Designing a minibinder for a bacterial VWA domain

The target is a VWA domain-containing protein from a Chthoniobacterales bacterium, possibly one domain of a longer chain. Its site is a strand edge flanked by helices, where a 72-residue minibinder lays a strand of its own.

Target sequence: MPLRSVPVQAALPLNDETYEPRNNTALLDAIGQTIDELGKSLAALPEKDRPGQVIVAILTDGLENASRRYAWTDVADRIKQQTAGYKWTFLFLGANQDAIATAAQLNIAAGNSASYVADAAGSAASHAAFSRKARALRRNSMGIASQEETADAAAPMATILQEEDGKQRKSR

Starting binder: MKYREILVRFDPDSGTAIIVIVDDDDDPEPDDIKVTISPDTAVITLEDDDGRQIFEPPLSGGTFFFRIRFRR

Predicted starting complex, target first:
């Protein structure tokens, strides 16, 4: 019998901050708040309870234009710190923009970024590309990656996304 | 179950999602994790080796967050 603990609604409330309706949906504020809140939660743990890996994927089909709490440099400095000091991995998938240029402004490596097409097939491709890259990164970190997963962990995000986009459009 | 935490933040107005996986580092057989977000309904689907979980957006709309922690 699988150990499914509780339905989502019953599992949500370790704190009431799990859900907060907000009108400001700015990219920089979203990233900065996520890093700060997760970083604070992890820093409270004893070293023996520290996670082995953190993967943060940012998927957006719009340009930043509404952040009020975090500037570009605030987020870029945080990404640099978490990447270099705590081995977090940041992935950026952007539509309607030059995703490599945006990721560079955030200190996300070009190989961890890609542009996707803002339609149903492109969105599905972005999710599939994230799942495929995440599987590879996780297994590589744990020392159990297959040859294909080792290749995917090193592959440019754009290559993985292009392959997944092709799969999505053939099935349509 | 071998992830510690999955956090998903989604804003349907901007189409911006942040998906976070927090892993432990000692599992020889970690679950496959697949996350999809429906742009039309904002329904979030998480699939892992134990099955499929569906997270519905709040009726109020707007940006929302799910934090999924493995409980024992």

All structures and binding effects here are computed, not measured. Each step is compared with the reference, the best design so far, and its substitutions carry forward only where stated. Substituted residues belong to the binder, and the residues they touch belong to the target.

1. Q: Ile33 rests against target Arg138, while Val35 grazes His127 and Ser131. What follows from Ile33 to Leu with Val35 to Glu? A: Predicted affinity falls sharply, and the binder cannot be placed reliably. Charge near the site may be unwelcome, but neither substitution is tested alone.

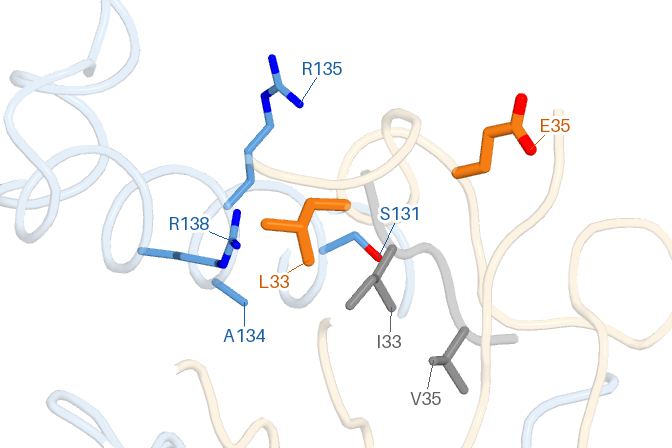
Ile33 to Leu and Val35 to Glu near target Ser131, Ala134, Arg135 and Arg138, with old side chains gray, new ones orange and target residues blue. These views use one predicted model apiece and draw its polar contacts as dashes; the text counts only contacts that most of the models share.

2. Q: Phe66, on the last strand, has no stable target contact. What does Phe66 to Leu do? A: Predicted affinity rises, and this design becomes the reference. Leu66 makes no stable contact either, but the binder shifts and its Lys2 gains a backbone hydrogen bond with target Arg138. The benefit is probably indirect.

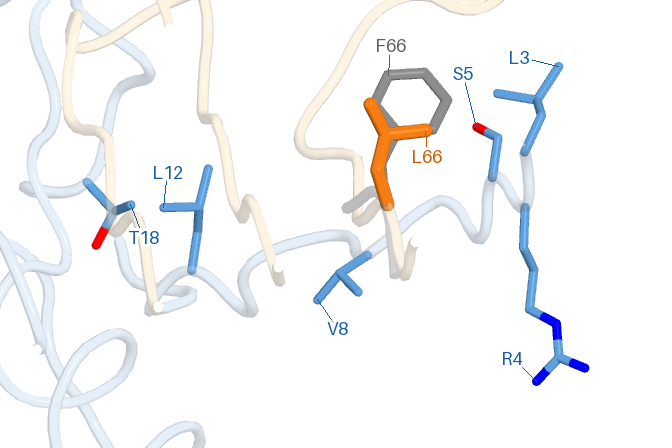
Phe66 to Leu, with target Val8, Leu12 and Thr18.

3. Q: Strand residues Phe55 and Arg69 lack lasting target contacts. How does Phe55 to Ile with Arg69 to Lys fare? A: It scores below the reference. Ile55 reaches Val8 and Lys69 reaches Gln9, but the binder moves, and its Lys2 bond and Asp23 contact with target Met142 disappear. Those losses may outweigh the gains.

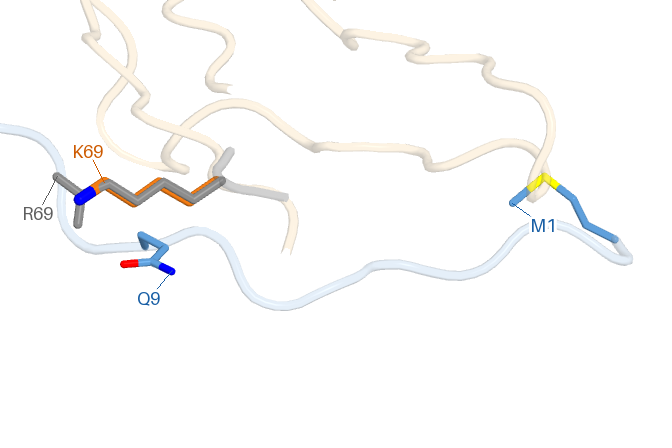
Arg69 to Lys, with target Met1 and Gln9.

4. Q: Ile33 lies against target Arg138. What about Ile33 to Glu? A: Predicted affinity decreases greatly. Glu33 forms a salt bridge with Arg138, yet the binder shifts and its Arg4 leaves target Asp49 and Pro51. Isoleucine's branched, nonpolar shape may matter more than charge pairing.

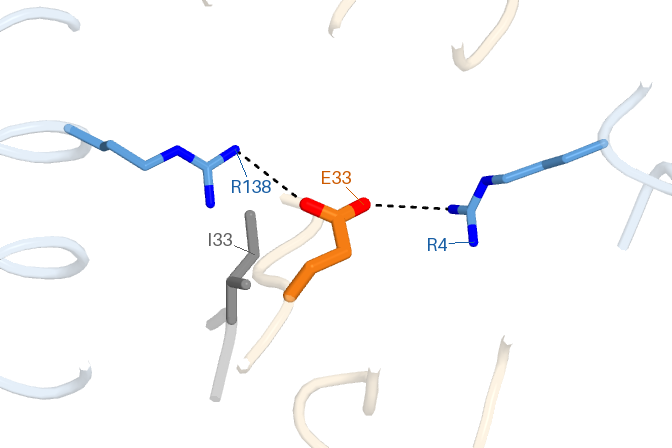
Ile33 to Glu, with target Arg4 and Arg138.

5. Q: Val20, on the pairing strand, contacts target Val56, and loop residue Asp25 contacts Gly52. What comes of Val20 to Thr with Asp25 to Pro? A: The pair is predicted to be advantageous and joins Leu66 in the reference. Thr20 only brushes its neighbors, while Pro25 meets Pro51 and Gly52. The binder shifts, settling its Tyr3 against target Leu42 and Leu45. Added nonpolar contact may help, though neither substitution can be credited alone.

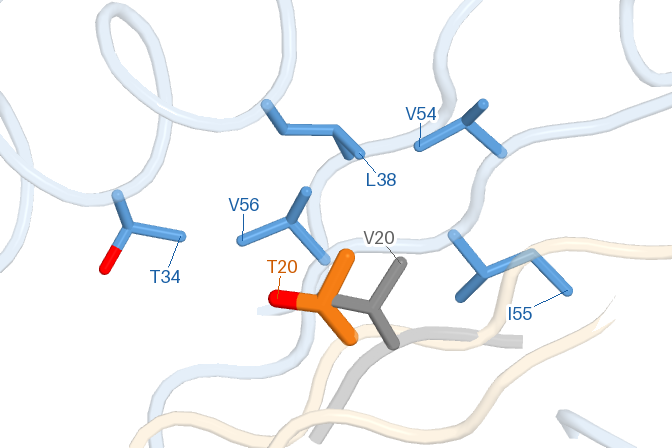
Val20 to Thr, with target Thr34, Leu38, Val54, Ile55 and Val56.

6. Q: Val22, on the same strand, touches target Leu38 and Pro51. What is the effect of Val22 to Leu? A: Predicted affinity falls steeply. Leu22 keeps both partners and adds Val54, but binder Tyr3 loses its leucine contacts. The longer side chain may crowd this spot.

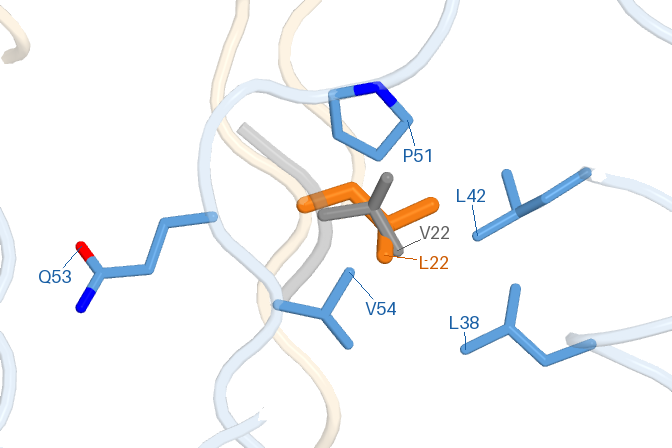
Val22 to Leu, with target Leu38, Pro51 and Val54.

7. Q: Strand residue Gln53 hydrogen-bonds to the backbone of target Val8 and Gln9. Loop residue Thr63 lies along Arg22 to Asn24, bonding to both. How does Gln53 to Arg with Thr63 to Pro compare? A: Predicted affinity decreases. Arg53 merely skims Leu12, and Pro63 keeps the backbone bond to Arg22 but loses the bond to Asn24. Either loss could contribute.

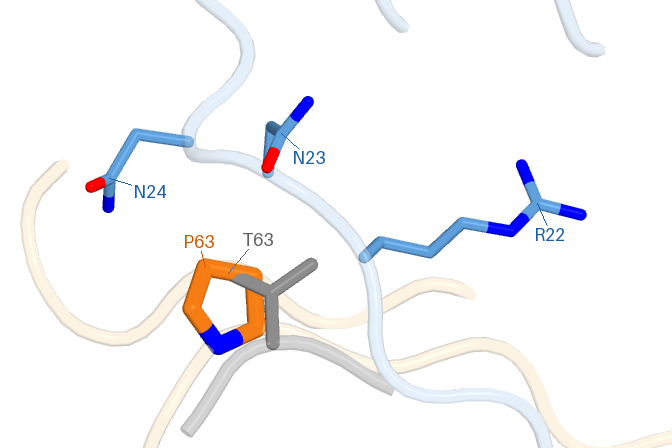
Thr63 to Pro, with target Arg22, Asn23 and Asn24.

8. Q: Loop residue Pro30 nestles against target Arg138, Arg139 and Met142, while Thr63 follows the Arg22 loop. What happens with Pro30 to Asp and Thr63 to Pro? A: The design scores far below the reference. Asp30 hardly reaches Arg138, and Pro63 again lacks the Asn24 bond. Opposite charge may be a poor replacement for the fit of Pro30's ring, though Asp30 is not isolated.

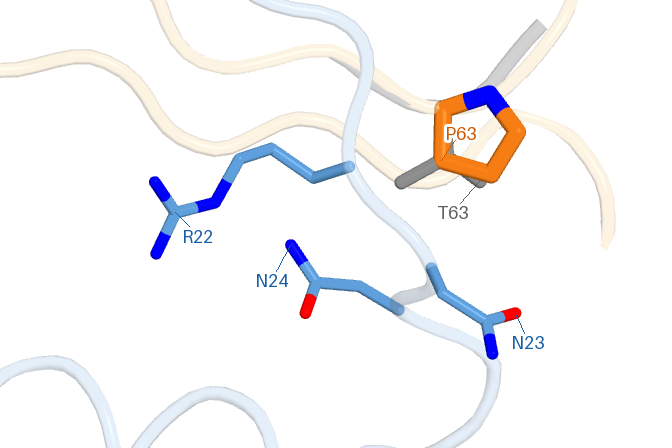
Thr63 to Pro, beside target Arg22, Asn23 and Asn24.

9. Q: Val22 sits by target Leu38 and Pro51, and Pro30 by Arg138, Arg139 and Met142. What does Val22 to Leu with Pro30 to Asp give? A: Predicted affinity falls a long way. Leu22 retains its partners, while Asp30 only grazes the nearby arginines. Leu22 alone already carries a large penalty, so aspartate's share is uncertain.

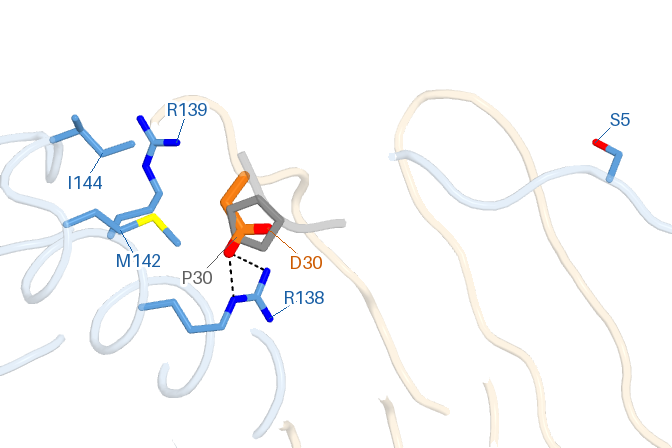
Pro30 to Asp, with target Arg138, Arg139 and Met142.

10. Q: Arg71, in the binder's tail, shares a backbone hydrogen bond with target Ala10 and leans on Leu12. What about Arg71 to Ser? A: This is predicted to be very damaging. Ser71 holds neither contact, and the binder shifts. Arginine's long side chain probably helps hold the backbones together.

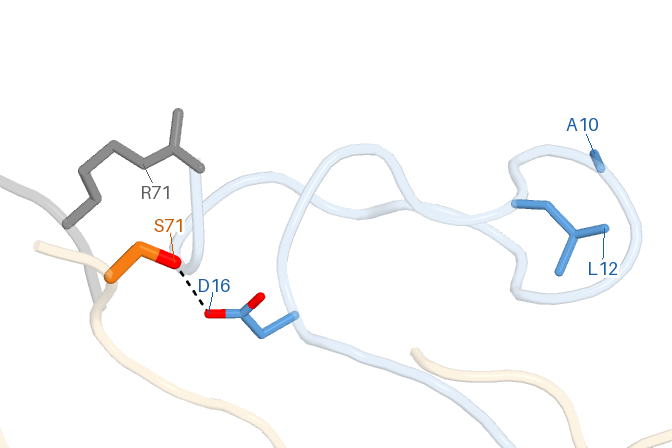
Arg71 to Ser, with target Ala10, Leu12 and Asp16.

11. Q: Gln53 bonds to the backbone of target Val8 and Gln9. How does Gln53 to Arg fare alone? A: Predicted affinity decreases markedly. Arg53 bonds to the Gln9 and Ala11 backbone instead, while binder Tyr3 loses its leucine contacts and binder Arg9 its bond to target Thr34. The shorter, neutral amide seems to fit this loop better.

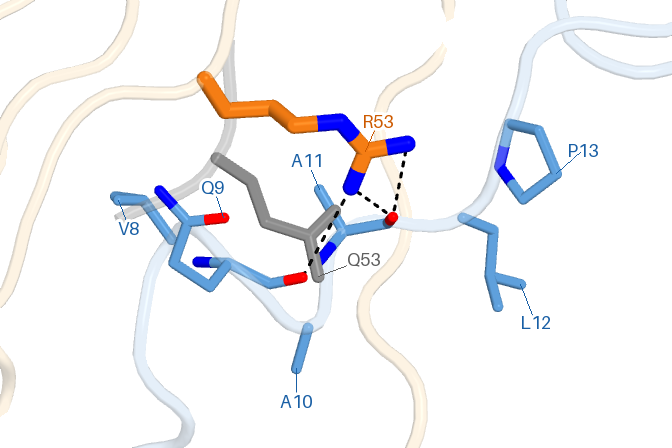
Gln53 to Arg, with target Val8, Gln9 and Ala11.

12. Q: Loop residue Asp50 only brushes target Gln9. What follows from Asp50 to Thr? A: It scores far below the reference. Thr50 meets Pro7, while the same Tyr3 and Arg9 contacts vanish. The local contacts do not explain so large a drop.

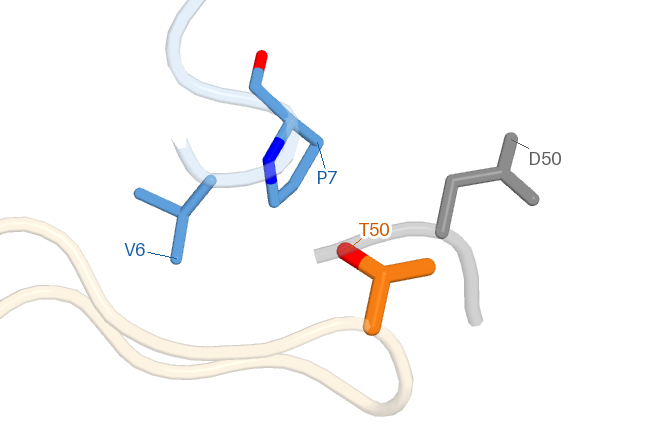
Asp50 to Thr, with the old binder overlaid on the new pose near target Val6 and Pro7.

13. Q: Phe70, on the last strand, rests on target Ala11. What does Phe70 to Tyr do? A: Predicted affinity falls. Tyr70 has no lasting target contact, perhaps because its hydroxyl suits this nonpolar spot poorly.

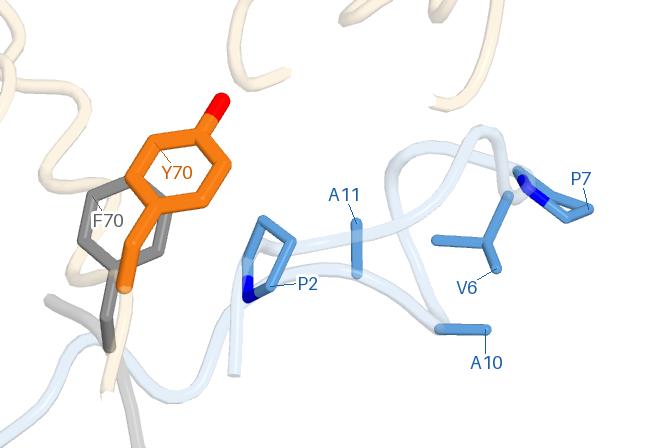
Phe70 to Tyr, with target Pro7, Ala10 and Ala11.

14. Q: Ile19 pairs its backbone with target Ala57 and presses against Phe130. What comes of Ile19 to Met? A: It is predicted to be highly damaging. Met19 keeps both contacts, but binder Ile21 loses target Arg138 and Tyr3 its leucines. Flexible methionine may brace the strand less well than branched isoleucine.

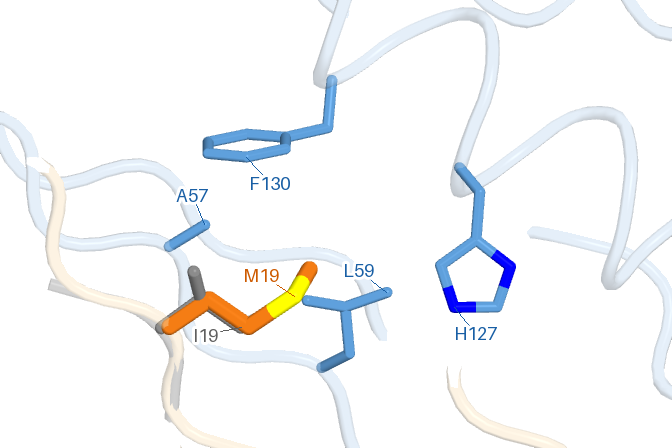
Ile19 to Met, with target Ala57, Leu59, His127 and Phe130.

15. Q: Loop residue Gly62 has no stable contact, while Phe65 pairs with the backbone of target Glu20 and lies against Arg22. How does Gly62 to Glu with Phe65 to Val compare? A: Predicted affinity decreases sharply. Glu62 skims Tyr19 and Pro21, and Val65 keeps both contacts, but binder Arg9 loses its bonds to target Thr34 and Glu37. Losing glycine's flexibility or the aromatic ring could be responsible.

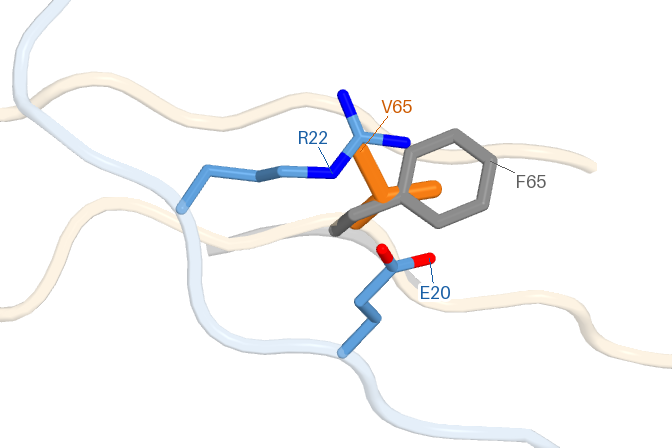
Phe65 to Val, with target Glu20 and Arg22.

16. Q: Binder loop residue Arg4 sits near the like charge of target Arg138. What is the effect of Arg4 to Gly? A: Predicted affinity falls heavily, although that possible repulsion is gone. Gly4 makes no lasting contact, the binder shifts, and neighboring Tyr3 leaves its leucines. Glycine may loosen this segment too much.

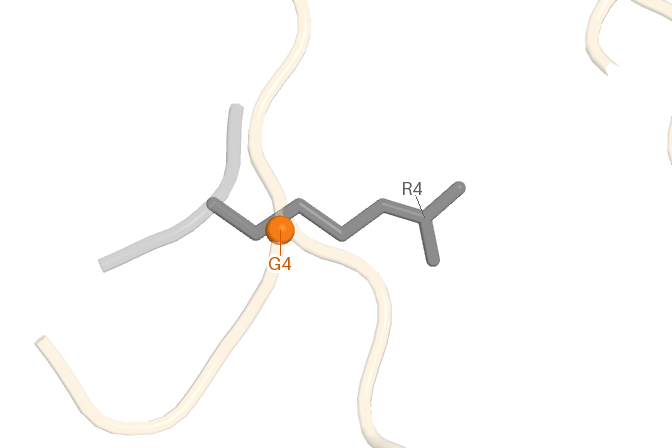
Arg4 to Gly, with the old binder overlaid on the new pose and no target residue close enough to draw.

The best design comes from step 5 and carries Val20 to Thr, Asp25 to Pro and Phe66 to Leu. Its predicted affinity exceeds the starting design's, and its interface is modelled with confidence.

Final binder: MKYREILVRFDPDSGTAIITIVDDPDDPEPDDIKVTISPDTAVITLEDDDGRQIFEPPLSGGTFFLRIRFRR

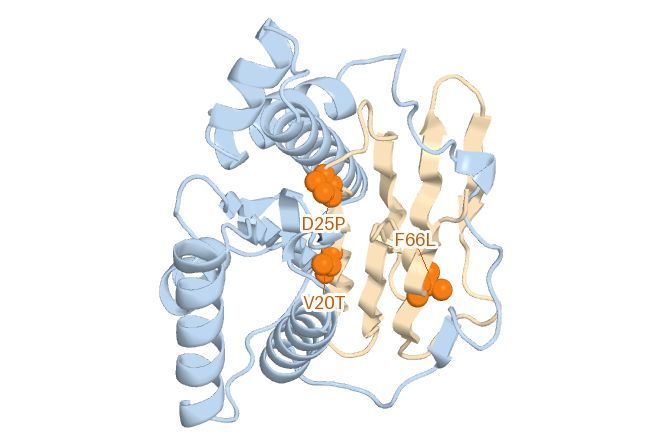
The final complex, with the target pale blue, the binder pale orange and the substituted side chains as orange spheres.

The predictions favor a binder strand paired along target Ile55 to Leu59, with branched, nonpolar Ile19 against Phe130 and compact Val22 against Leu38 and Pro51. Around target Arg138, they favor the nonpolar shapes of binder Pro30 and Ile33, alongside salt bridges from Asp23 and Asp31. Along the target's N-terminal stretch, they favor the binder's neutral Gln53, aromatic Phe70 and long Arg71. Binder Tyr3 against target Leu42 and Leu45 appears important too, since most later designs lose that contact as predicted affinity falls.

The predictions favor keeping Leu66, Thr20 with Pro25, Arg4 and Asp50. They argue against longer side chains at binder positions 19, 22 and 53, and against trading nonpolar fit for acidic residues near the target's arginines.